The starting design is a 74-residue helical minibinder aimed at a transcription elongation factor from Thermoprotei. All structures and binding outcomes here are computational predictions, and none comes from an assay.

Target: MGRRKKRKKVVPKVVKRLPKIFLCPNCGRQSLSIAMTPIEGSDYSEAVARCGECGLCIKVVVPKLYQPVDAYGKVIDIFESFEGDIEEAISRNECIGGGANTNEPGESGEVPP

Starting design: DDNEEIYELIELIFRLIRTEPEAAREEIEEFREIIERRAAGGEDEEFIRYAEILYRYFIRRLRRILRRRRRRRR

Computed backbone of the complex, before any changes:
Amino acid sequence: MGRRKKRKKVVPKVVKRLPKIFLCPNCGRQSLSIAMTPIEGSDYSEAVARCGECGLCIKVVVPKLYQPVDAYGKVIDIFESFEGDIEEAISRNECIGGGANTNEPGESGEVPP
Amino acid sequence: DDNEEIYELIELIFRLIRTEPEAAREEIEEFREIIERRAAGGEDEEFIRYAEILYRYFIRRLRRILRRRRRRRR
């Protein structure tokens, strides 16, 4: 019957921009998803990047108009500047980041600055 | 899905950069050429921004690894 023209006309695409999948800077798999949640009453959103393969979790507060790819740039910057033990944070199921919440204390006592 | 080959190149670079940094350098240069061609065509702006972030990450990581190896050997 006719062929379908799969031209994207308008992807509305995605309006609902489902979280995009990005390269995880820790394990190298294409498995890092970024969820953007607007922070009520502010001009910011919280971006939470999680890797389904290795367990990396990074949180960062970004301007509300950021798209996930823009948040990914901040996620990479945080990953590269993190001076703690990434694998320890992952094993504790803790998110790292400089924005929305310092991680809840892992009950491991004091953490040097 | 012409991006599948690029995603495979990205994963290859990540795998090589720790163990074979000289080979990784060659693949990173190919990746940059791909980014430049696609950017000149004006398509896929979100993908190009993603790829540029990755390129900068790979170059910084490569330089750190090569600098660390040179100092340990000296």

The binder's helix 1 lays Y7, I10, E11 and F14 against the target's strand residue L23 and the loop that follows, from P25 to Q30. From helix 3, Y50, I53, L54, Y57 and F58 cover a largely hydrophobic surface that includes the target's F22, L23, Y72 and I76. The binder's R49 and R60 pair with the target's acidic D70, D77 and E80.

As a result of Y50→F, much predicted affinity is lost. The binder's Y50 packs against the target's F22 and Y72 and hydrogen-bonds to the backbone of L23. Phenylalanine lacks only the hydroxyl, yet the variant cannot be placed with confidence, suggesting that this bond anchors the interface.

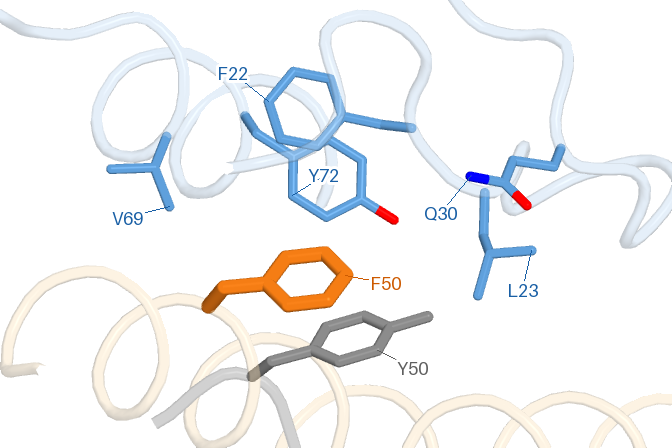
Y50→F near the target's F22, L23 and Y72, with the old side chain gray, the new one orange and target residues blue. In every panel, a dashed line is a polar contact in that particular model; a bond that most other predictions lack is treated as absent in the text.

The variant E46→Q/I53→D shows a large loss in computed affinity. Q46 gains packing on the target's L18 and V69, but D53 only grazes G73, where isoleucine lay against Y72, G73 and I76. The binder's Y7 also loses its backbone hydrogen bond to the target's Q30. A charge on this hydrophobic patch is the likelier culprit, though the substitutions are not tested separately.

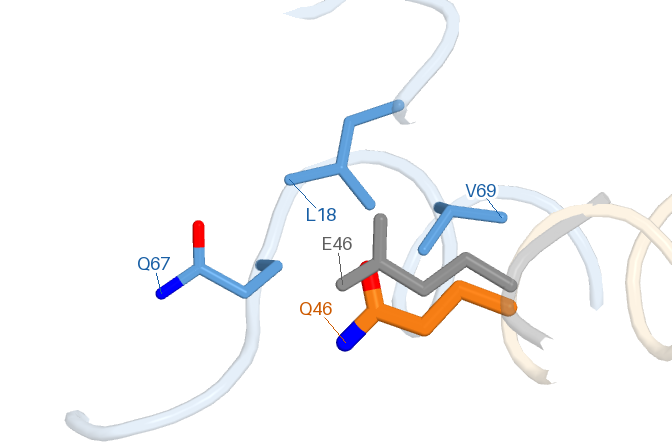
E46→Q near the target's L18, Q67 and V69, with the old binder overlaid on the new pose.

Per the model, Y7→F/L54→M probably lowers affinity. F7 keeps little of the tyrosine's hold on the target's Q30, while M54 still meets L23 and Y72. The binder shifts and its F58 leaves the target's L23, so even conservative substitutions can disturb contacts elsewhere.

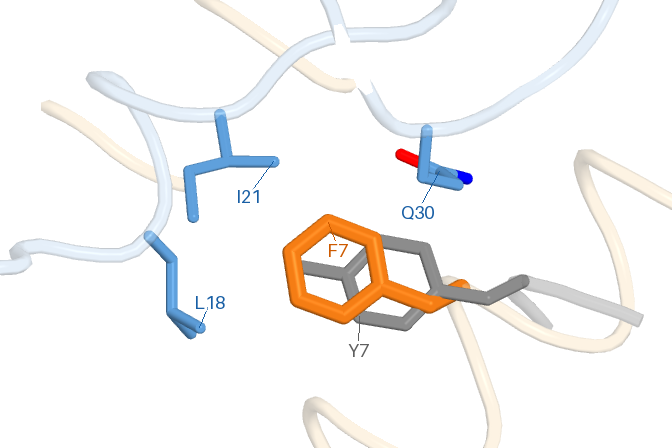
Y7→F beside the target's L18, I21 and Q30.

The I10→L/E46→W/R49→H/Y57→I variant is predicted to be a much worse binder than the best design so far. No reliable pose emerges, so blame cannot be assigned. Histidine is a poor replacement in the salt bridge from R49 to the target's D70, and isoleucine lacks the reach of Y57 across P25, I76 and E80.

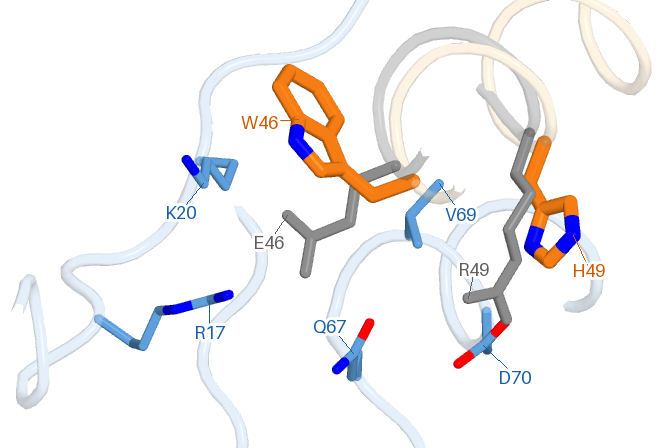
E46→W and R49→H near the target's K20, Q67, V69 and D70, overlaid on the earlier pose.

The Y50→M variant's affinity is estimated to be far lower than that of the best design so far. Methionine packs on the target's F22, V69 and Y72 but makes no hydrogen bond to L23, and helix 1 loses contacts with the target's Q30 and C27. Hydrophobic packing alone appears insufficient here.

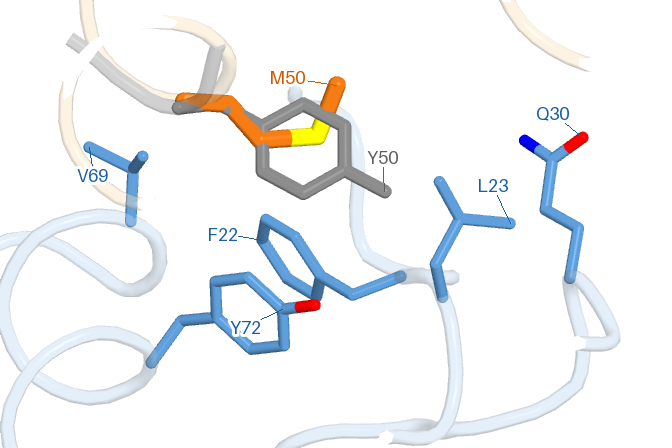
Y50→M among the target's F22, L23, V69 and Y72.

With E11→R/F14→W/Y50→Q/R60→Y, predicted affinity falls steeply. The model finds no trustworthy arrangement. Both the Y50 ring and the R60 charge that pairs with the target's D77 and E80 are removed, and larger side chains face the target's loop; any of these could contribute.

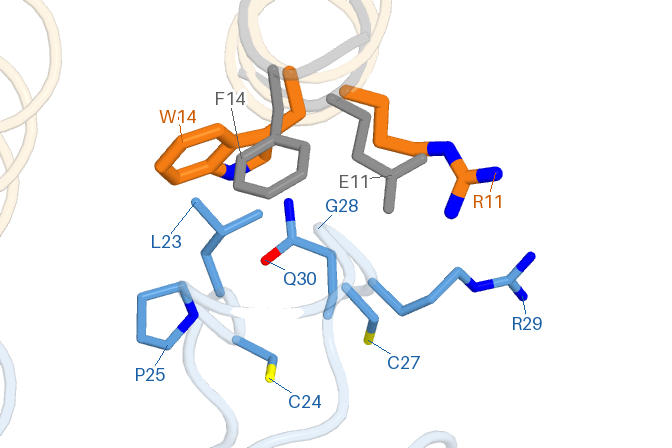
F14→W and E11→R along the target's L23 to Q30, overlaid on the earlier pose.

For F14→K/E46→V, the computed result is a loss in affinity. The binder's F14 lay across the target's P25, C27 and G28, whereas lysine holds only G28, through packing and a backbone hydrogen bond. V46 meets the target's P19 and V69, but the pose moves, costing Y7 and E11 contacts with the target's Q30, and F58 its contact with L23. A flexible chain may support this loop less well than a ring.

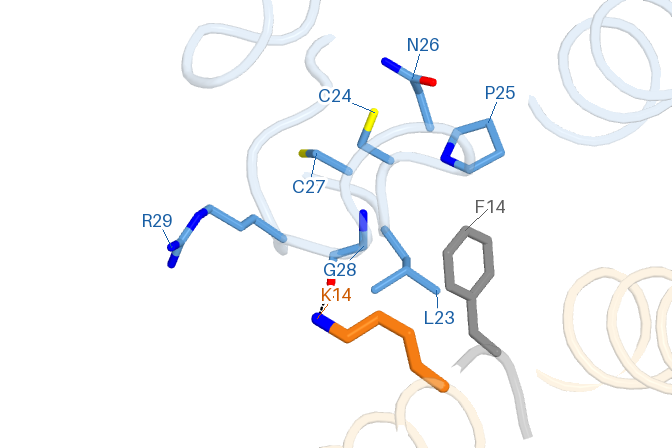
F14→K beside the target's P25, C27 and G28.

According to the model, E11→Y/I53→V probably weakens binding. Y11 gives up the packing on the target's Q30 and merely brushes G28, and the binder's Y7 loses its backbone bond to Q30. Valine, one carbon shorter than isoleucine, keeps the target's Y72 and G73 but no longer reaches I76.

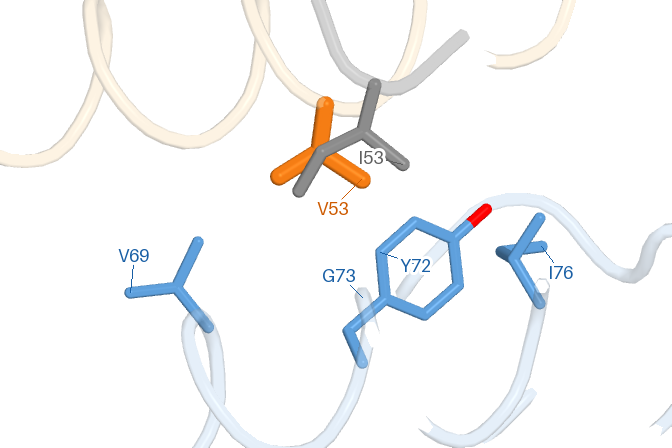
I53→V against the target's Y72, G73 and I76.

The E46→Q/Y57→K variant is expected to bind far less well than the best design so far. Q46 packs on the target's L18 and hydrogen-bonds to Q67. K57 keeps I76 and gains a salt bridge to D77, but abandons P25 and E80 as the binder shifts. The new polar links apparently cannot make up for the ring's broad coverage.

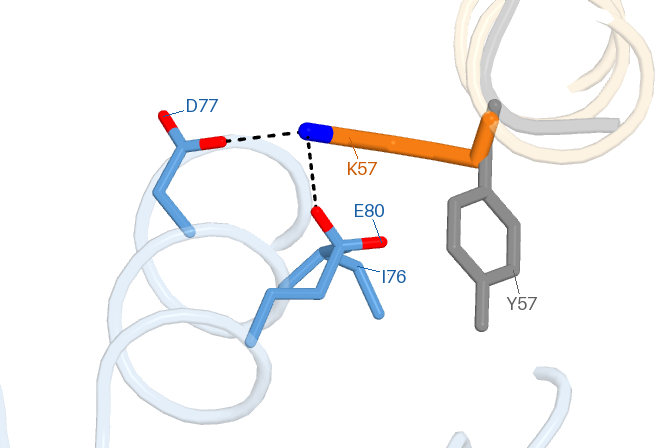
Y57→K near the target's I76, D77 and E80, with the old binder overlaid on the new pose.

The F14→H variant's affinity is estimated to be higher than that of the best design so far. Histidine packs on the target's G28 and hydrogen-bonds to the backbone of P25, while the binder's E11 gains a bond to the backbone of the target's Q30. A compact ring with polar atoms seems suited to a loop with exposed backbone. H14 is carried forward.

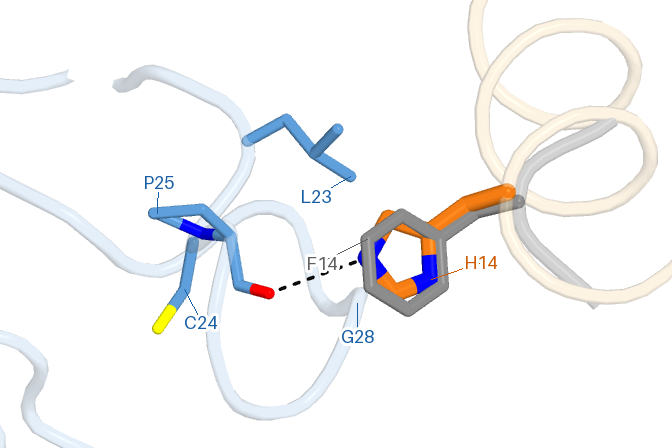
F14→H beside the target's P25 and G28, with the old binder overlaid on the new pose.

As a result of R49→Y/Y57→A/F58→W/R60→Y, predicted affinity drops sharply. The complex cannot be modelled confidently. The substitutions remove the arginines that pair with the target's D70, D77 and E80, strip the ring from position 57 and add bulk beside the target's L23, so their effects cannot be separated.

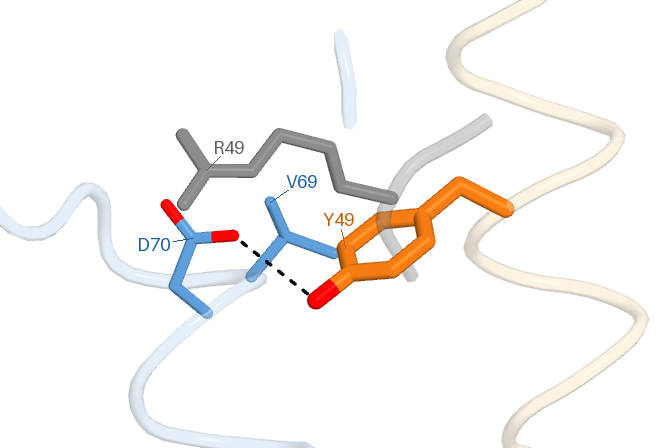
R49→Y near the target's V69 and D70.

The variant E11→Q/F58→P gives a large loss in computed affinity. No dependable pose is found. Glutamine could in principle keep E11's hydrogen bond to the target's Q30. Proline is more suspect, since it removes the ring resting on the target's L23 and tends to break helices.

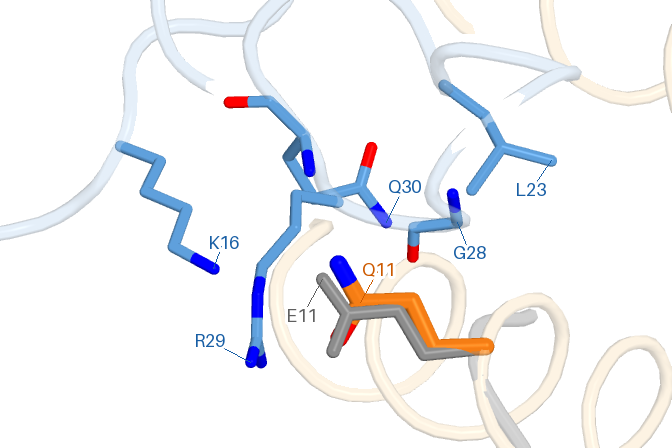
E11→Q near the target's G28, R29 and Q30, overlaid on the earlier pose.

Per the model, D1→S/N3→Q/E46→S/Y57→F probably boosts affinity. Positions 1 and 3 make no lasting target contact before or after. S46 packs on the target's L18, where glutamate only skimmed V69. F57 keeps the target's P25, I76 and E80 and adds F79, and the binder's H14 picks up the target's C27. In the best design so far, Y57 no longer bonded to the target's P25, so its hydroxyl may have been dispensable. No single substitution can be credited, and all four are kept.

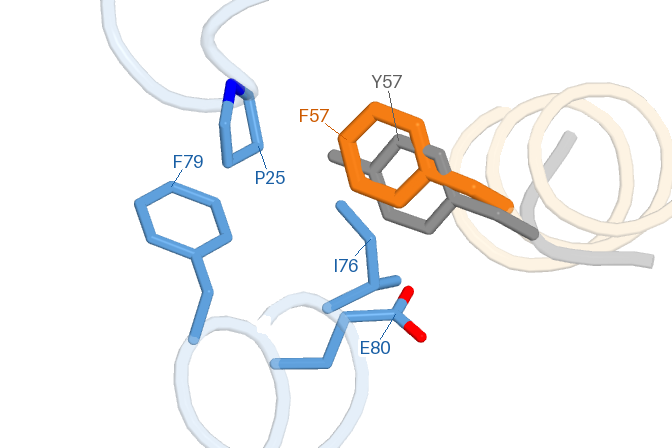
Y57→F among the target's P25, I76, F79 and E80.

The I10→M/E11→R/R60→Y/R61→K variant is predicted to be a worse binder than the best design so far. M10 loosens the contact with the target's L23, R11 loses the hydrogen bond to Q30, and Y60 forfeits the salt bridges to D77 and E80. Position 61 stays marginal, and the binder's Y7 loses its backbone bond to the target's Q30. The missing polar links plausibly explain the decline.

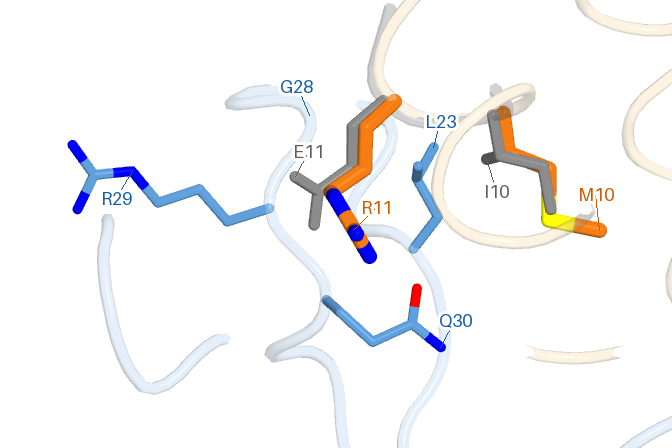
E11→R and I10→M near the target's L23, G28, R29 and Q30.

The Y50→L/F57→Y variant's affinity is estimated to be far below that of the best design so far. Leucine packs on the target's P19, F22, V69 and Y72 but cannot make the hydrogen bonds that Y50 now forms with L23 and Q30. Y57 loses the target's F79, and helix 1 sheds contacts with Q30 and P25. The result fits the earlier Y50 replacements, though the reversion at 57 may contribute.

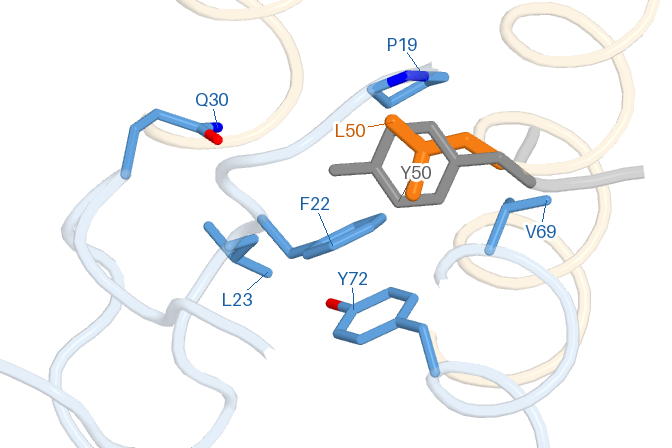
Y50→L among the target's P19, F22, L23, V69 and Y72.

With R60→P, much predicted affinity is lost. The salt bridges to the target's D77 and E80 vanish and the binder shifts, although its R61 now pairs with E80. Proline probably distorts helix 3 as well as removing a charge.

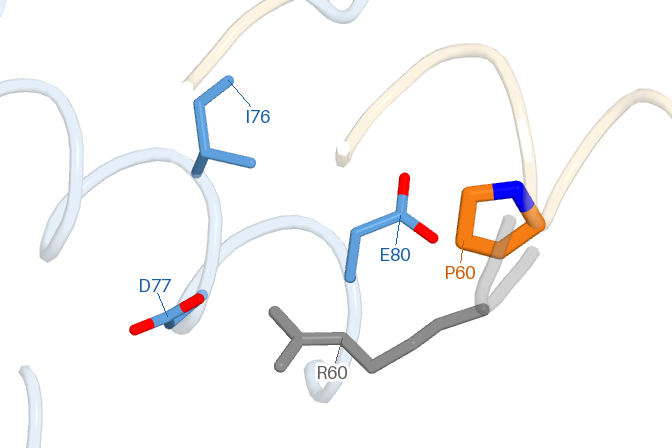
R60→P opposite the target's I76, D77 and E80.

For Y7→R/I10→M, the computed result is a gain in affinity. R7 keeps the packing and backbone bond to the target's Q30 and adds a side-chain hydrogen bond to it, while M10 only brushes L23 and Q30. The binder's E11 gains packing on the target's R29, and its R64 pairs with E80, though R60 lets go of D77. The firmer hold on Q30 may explain the gain, but neither substitution is tested alone. Both are kept.

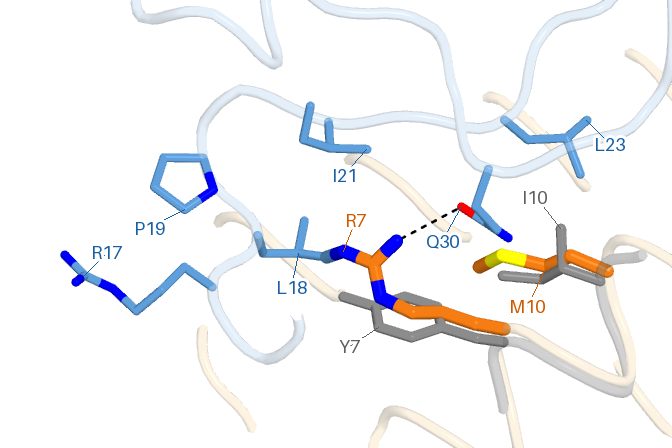
Y7→R and I10→M near the target's I21, L23 and Q30.

This design is the best overall, carrying D1→S/N3→Q/Y7→R/I10→M/F14→H/E46→S/Y57→F. It has a confidently modelled interface and is predicted to bind far better than the start.

Final design: SDQEEIRELMELIHRLIRTEPEAAREEIEEFREIIERRAAGGEDESFIRYAEILYRFFIRRLRRILRRRRRRRR

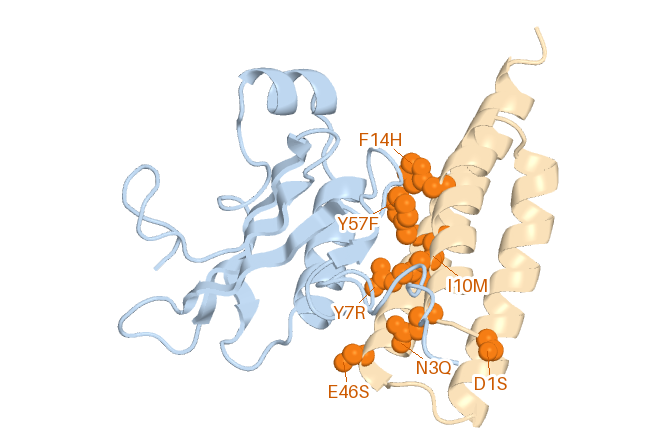
The final complex, with the target pale blue, the binder pale orange and side chains that differ from the start as orange spheres.

Against this target, the predictions favor a hydrophobic centre on the binder's helix 3. Position 50 wants tyrosine, whose ring meets the target's F22 and Y72 while its hydroxyl bonds to L23 and Q30. The binder's I53, L54, F57 and F58 complete the cover over the target's L23, P25, Y72, I76 and F79. Arginines at 49, 60 and 64 flank this centre and pair with the target's D70 and E80, and the binder's S46 ends up hydrogen-bonded to the target's Q67.

On helix 1, the predictions favor hydrogen-bonding partners for the target's loop: histidine at 14 for the P25 backbone, and arginine at 7 and glutamate at 11 for Q30. They argue against replacing Y50 and against proline in helix 3. Less directly, because those substitutions came with others, they also argue against shrinking or charging position 53, removing the ring at 57, and giving up the flanking salt bridges.